# Fitting an antibody Fv to a Streptomyces zinc-ribbon protein

A loop proline, set between a histidine and a glutamate, is the landmark of this site on a zinc-ribbon domain-containing protein from an unclassified Streptomyces. The binder is an antibody Fv, numbered sequentially along each chain. Nothing here has been measured: every structure and every effect on binding comes from computation.

Target: MTRRTRFLVNEHPVIAAQWHPELNTELNLTLIGPGSHKSAFWQCDEGHVWQAQIHSLVAGTGCPQCAGYVPRGRAMRSQQPSMRDGCR

Starting design: VH: QVQLVQSGAEVKKPGSSVKVSCKASGGSDSSDYYSWVRQAPGQGLEWMGGIHLFPQKPNYAQKFQGRVTITADESTSTAYMELSSLRSEDTAVYYCARYKGLKKFKNFWGQGTLVTVSS VL: DIVMTQSPDSLAVSLGERATINCKSSQSIYYFLYKKYRLAWYQQKPGQPPKLLIYWASTRASGVPDRFSGSGSGTDFTLTISSLQAEDVAVYYCQQSFLSRPTFGQGTKVEIK

Predicted structure:
Amino acid sequence: MTRRTRFLVNEHPVIAAQWHPELNTELNLTLIGPGSHKSAFWQCDEGHVWQAQIHSLVAGTGCPQCAGYVPRGRAMRSQQPSMRDGCR
Amino acid sequence: QVQLVQSGAEVKKPGSSVKVSCKASGGSDSSDYYSWVRQAPGQGLEWMGGIHLFPQKPNYAQKFQGRVTITADESTSTAYMELSSLRSEDTAVYYCARYKGLKKFKNFWGQGTLVTVSS
Amino acid sequence: DIVMTQSPDSLAVSLGERATINCKSSQSIYYFLYKKYRLAWYQQKPGQPPKLLIYWASTRASGVPDRFSGSGSGTDFTLTISSLQAEDVAVYYCQQSFLSRPTFGQGTKVEIK
Repeated sequence: MTRRTRFLVNEHPVIAAQWHPELNTELNLTLIGPGSHKSAFWQCDEGHVWQAQIHSLVAGTGCPQCAGYVPRGRAMRSQQPSMRDGCR
Repeated sequence: QVQLVQSGAEVKKPGSSVKVSCKASGGSDSSDYYSWVRQAPGQGLEWMGGIHLFPQKPNYAQKFQGRVTITADESTSTAYMELSSLRSEDTAVYYCARYKGLKKFKNFWGQGTLVTVSS
Repeated sequence: DIVMTQSPDSLAVSLGERATINCKSSQSIYYFLYKKYRLAWYQQKPGQPPKLLIYWASTRASGVPDRFSGSGSGTDFTLTISSLQAEDVAVYYCQQSFLSRPTFGQGTKVEIK
């Protein structure tokens, strides 16, 4: 029997707080591990919505629009973010 | 400053449909959720449904499931609400609202659209 | 659906006095990630759309005067107007909003006594 002992909500609460409250109905946040390759929807403090894999956010990928290389939702995944005040 | 402009008042017969538009003058982005709320004369506020602009996913109040269709057109920054099989009790002012943010929450409301359903 | 129940239905308060409006949810509206309640308060004046006053139970929206405050825990929430002004005559609504389908309370009409 294999049991998960590492959970995103416990190890990375700041990342977990960006979980989109309405768009992830197929996933249970409380059961997600930080290394998961599953894609989820995220929302930053400015309200920007994007889709990315959980492990990518753990690796340091943040909101692409706050990073300044995606002005709209057309490219909804972080690729080469730069740090910006206000969203992080 | 008015950021949302809704289509004008309508008079409809029972059994017909109405489609109300809501245009965002400052444009739209992935942060936007458009909500539709109605208010019958002298009554309170009733949420009908809304749509997340990304990924264009609507959600509906259970009461209106099957009768309401909510869409958005990113190219025109316009959200739409269509209500079918109209009855006299659907007479109300229909508001759209644009929601932004999660922790620091902001919203903006349209002026309202009166829909009158009468025989 | 989560039922939101306000009390009283109407309230008459002397100018400059304290107005208190209560709102009760039929079940928990606590969001564990933010450790906050998903409750908003709206003000609506005749012929106008609603205006957001309070979100997350106690956070004032931008531009809302300090005399408006929200509080509560569990399922019981309160909007307080510490010193009622003439421009505060309105109907006030509580709303639970997100994860589940949003619902409004029935409204509380506030008038000058």

At the start, the heavy-chain CDR-H1 and CDR-H2 loops cover target Leu23, Phe41 and the strand from Gly47 to Trp50. Heavy-chain Leu102 and light-chain Leu99 meet the proline, target Pro21, while CDR-L1 reaches target Ala16, Ala17 and Leu29. Each round mutates the current lead, initially this design, and is compared with it.

## Round 1: heavy-chain Tyr99His and Lys104Trp

These CDR-H3 mutations give a predicted loss, and the lead stands. Tyr99 has no consistent target contact, and Lys104 only grazes target Asp45. The variant cannot be placed reliably, so neither mutation can be singled out.

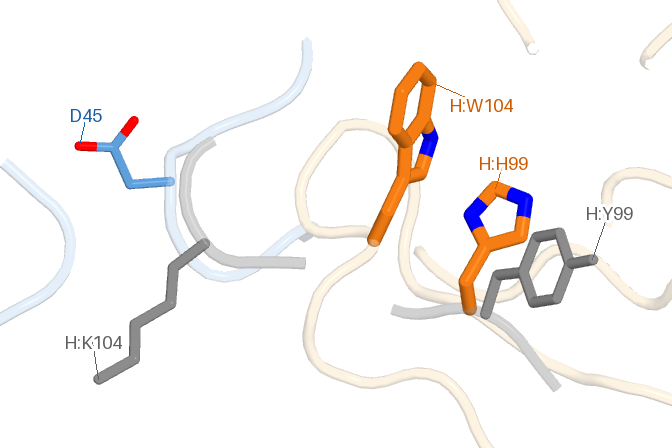
Heavy-chain Tyr99His and Lys104Trp are overlaid on the earlier pose near target Asp45, with old side chains gray, new ones orange and target residues blue. Dashes in these pictures mark polar contacts in a single prediction; the text counts only contacts that most of the models share.

## Round 2: heavy-chain Leu102Lys

With Leu102Lys, predicted binding is stronger, and the variant becomes the current lead. In CDR-H3, leucine rests against target Pro21. Lysine instead lies along target Gln43 and Asp45 and hydrogen-bonds to the backbones of Ala17 and Gln43. Its long chain and terminal amine probably suit these carbonyls and the nearby acid.

Backbone-to-backbone hydrogen bonds also appear from heavy-chain Lys103 to target Asp45 and from heavy-chain Ser30 to target Val49, while heavy-chain His52 gains contact with target His20.

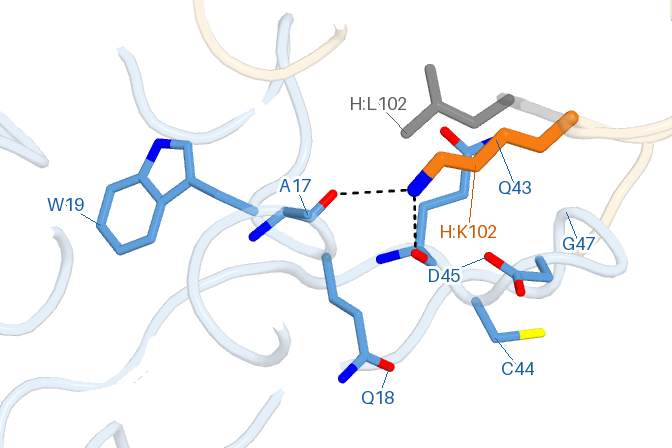
Heavy-chain Leu102Lys is shown with target Ala17, Gln43 and Asp45.

## Round 3: light-chain Tyr31Leu

Tyr31Leu leaves predicted binding about the same, so the lead is kept. In CDR-L1, tyrosine sits against target Pro21, which leucine only brushes. Light-chain Tyr34 moves against that proline and may compensate, although heavy-chain His52 loses target His20.

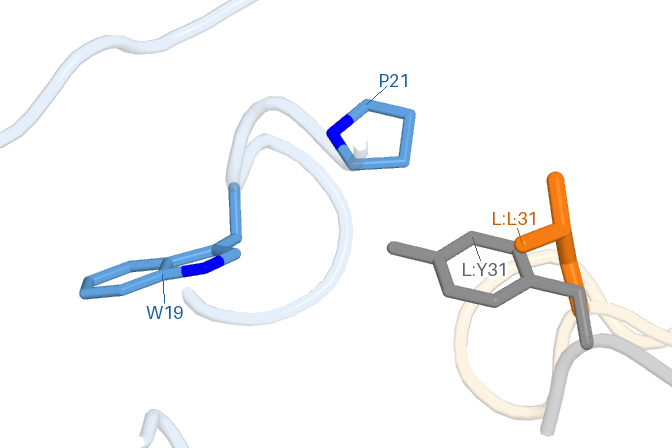
Light-chain Tyr31Leu is shown beside target Trp19 and Pro21.

## Round 4: light-chain Tyr34Ala

Tyr34Ala is expected to hurt and is dropped. This CDR-L1 tyrosine lightly touches target Ala17, Trp19, Pro21 and Gln43, whereas alanine makes no lasting contact. The ring's glancing contacts may add up, or it may support its own loop.

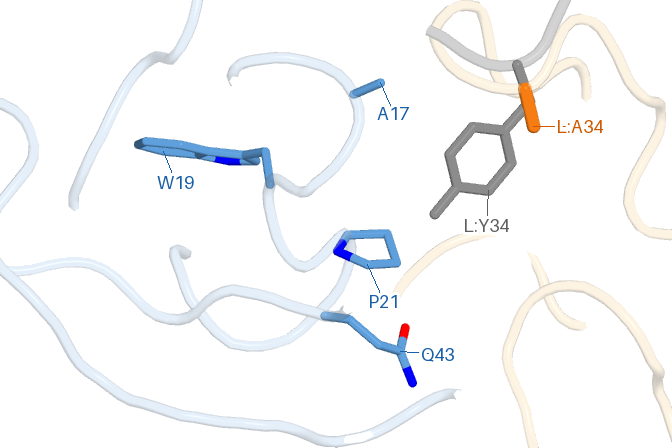
Light-chain Tyr34Ala is shown with target Ala17, Trp19, Pro21 and Gln43.

## Round 5: heavy-chain Ser30Gln and Lys102Glu

The pair brings a large predicted loss and is discarded. In the lead, Ser30 of CDR-H1 hydrogen-bonds to target Val49 and Gln65, and Lys102 to the Ala17 and Gln43 backbones. The variant has no dependable pose. Glutamate cannot donate lysine's hydrogen bonds and might repel target Asp45, but the bulkier Gln30 could also be responsible.

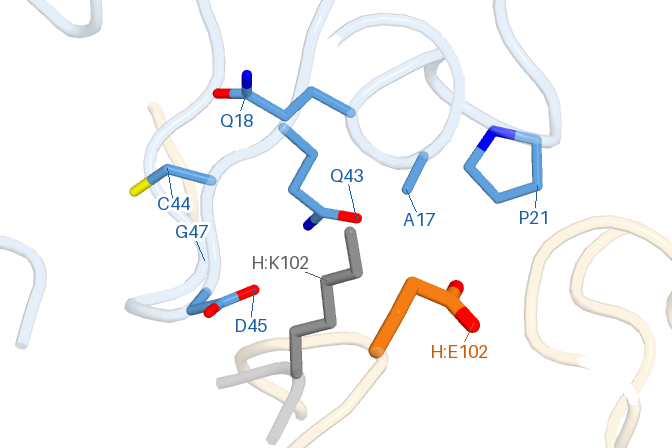
Heavy-chain Lys102Glu is shown near target Ala17, Gln43 and Asp45.

## Round 6: heavy-chain Phe54Thr

Predicted binding is weaker with Phe54Thr, and phenylalanine stays. Its ring in CDR-H2 covers target Phe41, Val49 and Trp50, while threonine reaches only Val49, apparently too small for this hydrophobic patch. The heavy-chain Ser30 backbone bond to target Val49 and the His52 contact with target His20 also disappear.

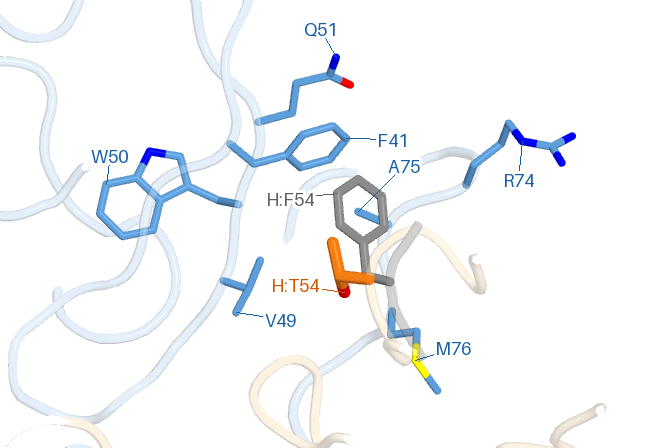
Heavy-chain Phe54Thr is shown against target Phe41, Val49 and Trp50.

## Round 7: heavy-chain Pro55Thr

Pro55Thr is predicted to be roughly neutral and is not adopted. Threonine, similarly compact, keeps this CDR-H2 proline's contacts with target Leu23 and Phe41. Heavy-chain Ser30 loses its hydrogen bonds to target Val49 and Gln65, but its neighbor Ser31 gains one to the Val49 backbone, perhaps offsetting them.

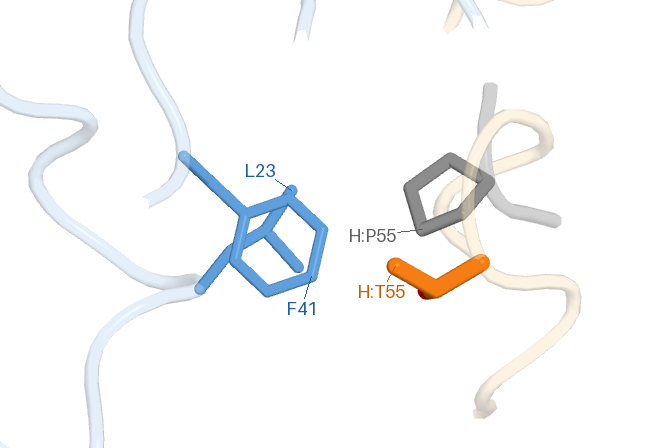
Heavy-chain Pro55Thr is shown with target Leu23 and Phe41.

## Round 8: heavy-chain Pro55Ile

Isoleucine here gives a predicted loss, so proline remains. It keeps target Phe41 but trades Leu23 for Val49. Heavy-chain Phe54 loses target Phe41, and hydrogen bonds from heavy-chain His52 to target Glu22 and from Ser30 to the Val49 backbone break. Larger than proline or threonine, isoleucine may displace its neighbors.

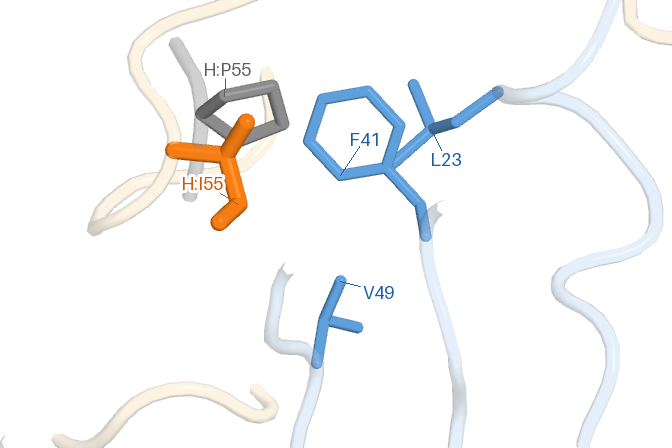
Heavy-chain Pro55Ile is shown with target Leu23, Phe41 and Val49.

## Round 9: light-chain Tyr31Lys

Tyr31Lys is expected to hurt considerably and is rejected. Lysine only skims target Pro21, but so does the tolerated leucine, so contacts do not explain the difference. A charge may be unwelcome beside the nonpolar proline ring.

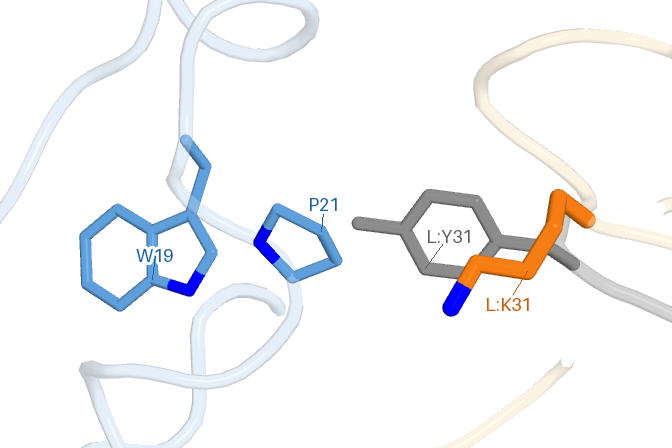
Light-chain Tyr31Lys is shown beside target Trp19 and Pro21.

## Round 10: heavy-chain Phe54Asn

Predicted binding is much weaker with Phe54Asn, and the lead holds. Asparagine gives up target Phe41 and Trp50 and scarcely reaches Val49. Heavy-chain His52, Pro55 and Lys103 also lose interactions with target Glu22, Leu23 and Asp45, respectively. A small polar amide probably suits this patch even less than threonine, which at least offers a methyl group.

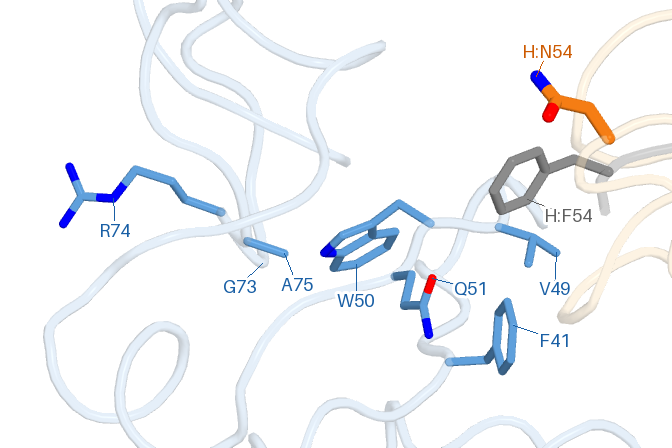
Heavy-chain Phe54Asn is shown against target Phe41, Val49 and Trp50.

## Round 11: light-chain Leu99Thr

Leu99Thr makes little predicted difference, and leucine is retained. In the current lead, this CDR-L3 residue only grazes target Pro21 and Glu22, and threonine grazes Glu22 alone. Such marginal contact presumably leaves little to lose.

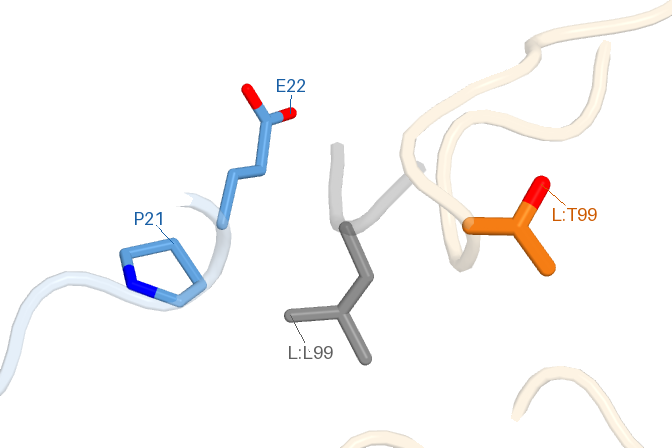
Light-chain Leu99Thr is shown near target Pro21 and Glu22.

## Round 12: heavy-chain Lys57Pro and light-chain Ser100Gln

Together these produce a large predicted loss and are set aside. Lys57 in CDR-H2 leans on target Leu23, and Ser100 in CDR-L3 brushes target Glu22. No trustworthy pose emerges for the variant. Proline could distort its loop, or glutamine could crowd the interface.

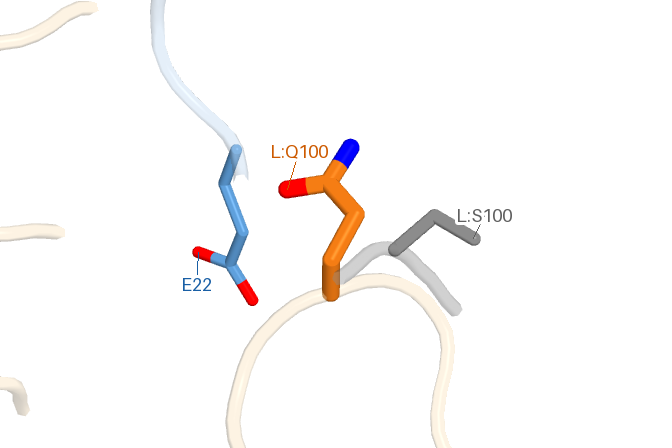
Light-chain Ser100Gln is overlaid on the earlier pose beside target Glu22.

## Round 13: heavy-chain Gly101Arg and light-chain Phe98Leu

Predicted binding is far weaker, and neither mutation is kept. Gly101 in CDR-H3 skims target Gln43, Glu46 and Gly47. Arginine forms a salt bridge with target Glu22, and its backbone hydrogen-bonds to Gln43. However, heavy-chain Ser30, Ser31 and His52 lose interactions with target Val49, His48 and His20, respectively.

Arginine's bulk may shift the Fv, though position 98 in CDR-L3, without steady target contact either way, could matter indirectly. A new salt bridge does not guarantee a predicted gain.

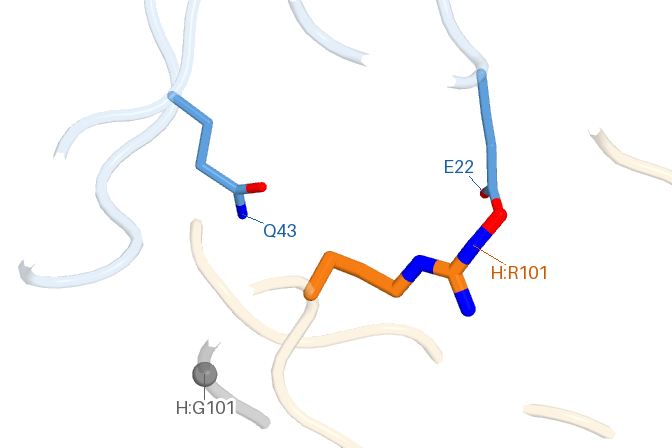
Heavy-chain Gly101Arg is shown with target Glu22 and Gln43, the old binder overlaid on the new pose.

## Round 14: light-chain Tyr34Arg

Tyr34Arg causes a large predicted loss, so tyrosine stays. The ring's light contacts around target Ala17 and Pro21 give way to a complex too uncertain to interpret. Since alanine also falls short, tyrosine's shape may matter, with positive charge possibly adding a penalty.

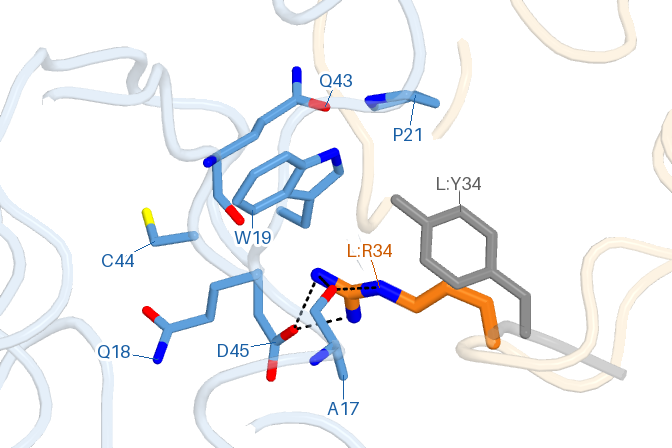
Light-chain Tyr34Arg is shown near target Ala17, Trp19, Pro21 and Gln43.

## Round 15: heavy-chain Phe54Leu

Phe54Leu is expected to hurt and is not carried forward. Like threonine, leucine holds target Val49 but loses Phe41 and Trp50, and heavy-chain His52 loses target His20. Hydrophobicity alone seems insufficient, and the patch appears to need a broad aromatic face.

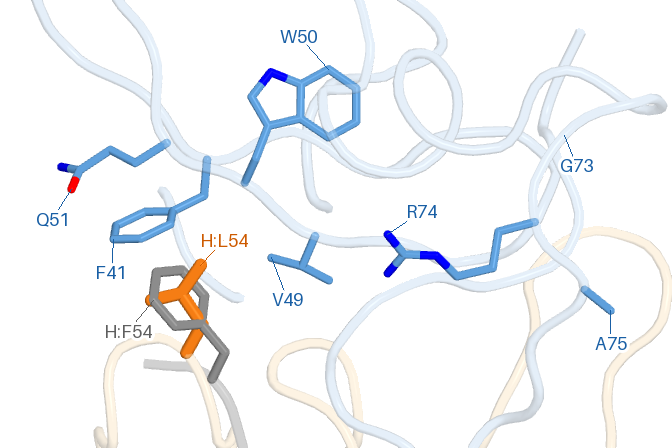
Heavy-chain Phe54Leu is shown against target Phe41, Val49 and Trp50.

## Round 16: heavy-chain His52Trp and light-chain Phe98Tyr

This pair yields a predicted gain, and both mutations enter the current lead. In CDR-H2, tryptophan preserves histidine's contacts with target His20 and Leu23 and its hydrogen bond to Glu22, while adding packing against Glu22 and Val49. Indole offers more surface and still carries an NH donor. Position 98 remains without steady target contact, which makes tryptophan the likelier contributor, but neither mutation is tested alone.

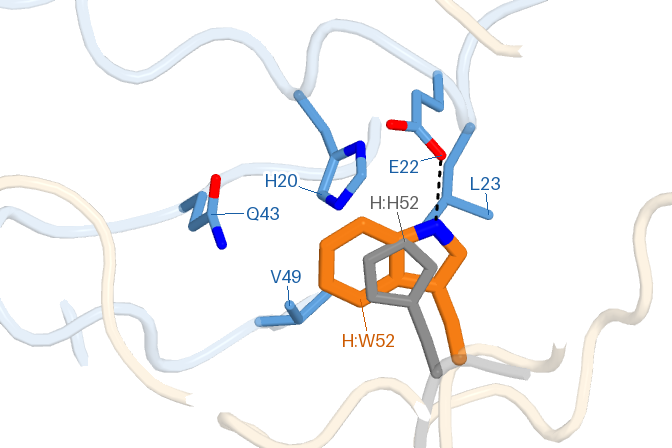
Heavy-chain His52Trp is shown with target His20, Glu22, Leu23 and Val49.

## Round 17: light-chain Arg38Phe and Leu99Phe

Predicted binding is weaker with these mutations, and the lead is unchanged. Arg38 in CDR-L1 and Leu99 both brush target Pro21 and Glu22. Phe99 settles against Pro21, while Phe38 makes no stable contact.

Salt bridges appear from heavy-chain Lys102 to target Asp45 and from Lys104 to target Glu22. Meanwhile, heavy-chain Lys102 and Lys103 lose their hydrogen bonds to the target's Gln43 and Asp45 backbones. The exchange may be unfavorable, though it cannot be assigned to either mutation.

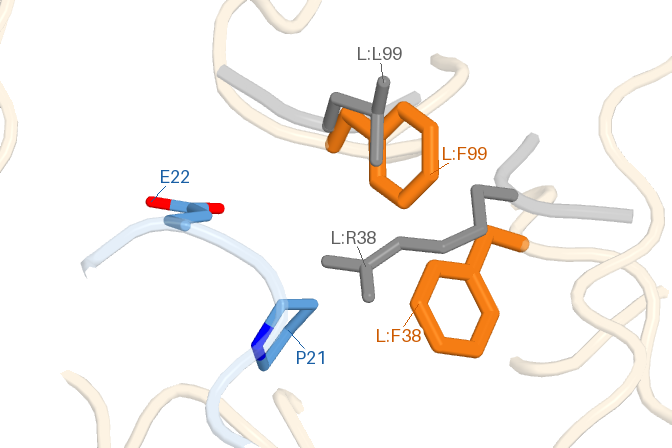
Light-chain Arg38Phe and Leu99Phe are shown near target Pro21 and Glu22.

## Round 18: heavy-chain Ser31Asn

Ser31Asn is expected to help and joins the current lead. In CDR-H1, serine lies against target Gly47 and His48. Asparagine keeps His48 and hydrogen-bonds to the Val49 backbone and to Gln65. Its amide, longer than serine's side chain and able to donate and accept, probably suits this strand edge.

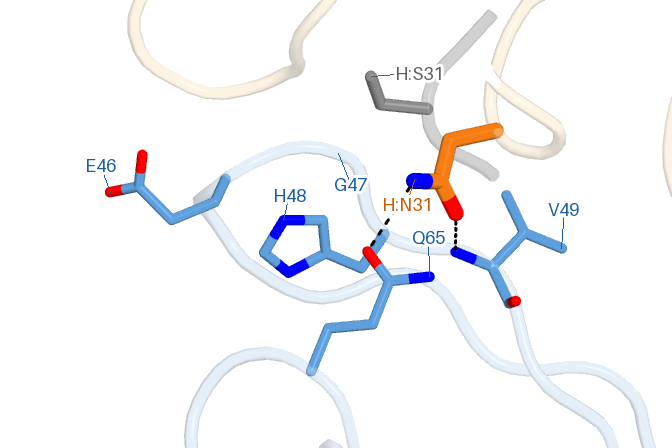
Heavy-chain Ser31Asn is shown with target His48, Val49 and Gln65.

## The final design

The best design carries heavy-chain Ser31Asn, His52Trp and Leu102Lys, plus light-chain Phe98Tyr. Its predicted binding is much stronger than at the start, and its modelled interface is moderately confident.

Final design: VH: QVQLVQSGAEVKKPGSSVKVSCKASGGSDSNDYYSWVRQAPGQGLEWMGGIWLFPQKPNYAQKFQGRVTITADESTSTAYMELSSLRSEDTAVYYCARYKGKKKFKNFWGQGTLVTVSS VL: DIVMTQSPDSLAVSLGERATINCKSSQSIYYFLYKKYRLAWYQQKPGQPPKLLIYWASTRASGVPDRFSGSGSGTDFTLTISSLQAEDVAVYYCQQSYLSRPTFGQGTKVEIK

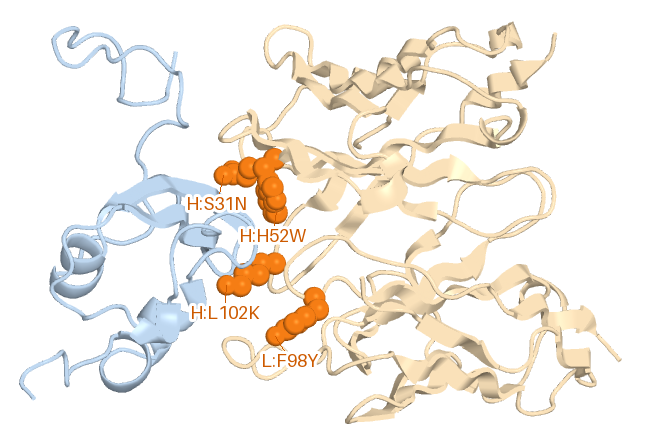
The whole final complex is shown with the target pale blue, the binder pale orange and side chains that differ from the start as orange spheres.

## What this target wants

On the heavy chain, the predictions favor aromatic Phe54 over target Phe41, Val49 and Trp50, and a compact proline or threonine at 55 against Leu23 and Phe41. Trp52, introduced with light-chain Tyr98, spans target His20, Glu22, Leu23 and Val49. Polar groups complete the interface: heavy-chain Asn31 bonds to target Val49 and Gln65, Lys102 to the Ala17 and Gln43 backbones, and the Lys103 backbone to Asp45.

On the light chain, they favor tyrosine or leucine at 31 beside target Pro21, and tyrosine at 34. Leu33, never varied, covers target Ala16, Trp19 and Leu29.

The predictions disfavor smaller, nonaromatic residues at heavy-chain 54, isoleucine at heavy-chain 55, lysine at light-chain 31, and alanine or arginine at light-chain 34. The paired mutations also suggest, less certainly, avoiding bulk at heavy-chain 101, an acid at heavy-chain 102, and salt bridges gained at the expense of backbone hydrogen bonds.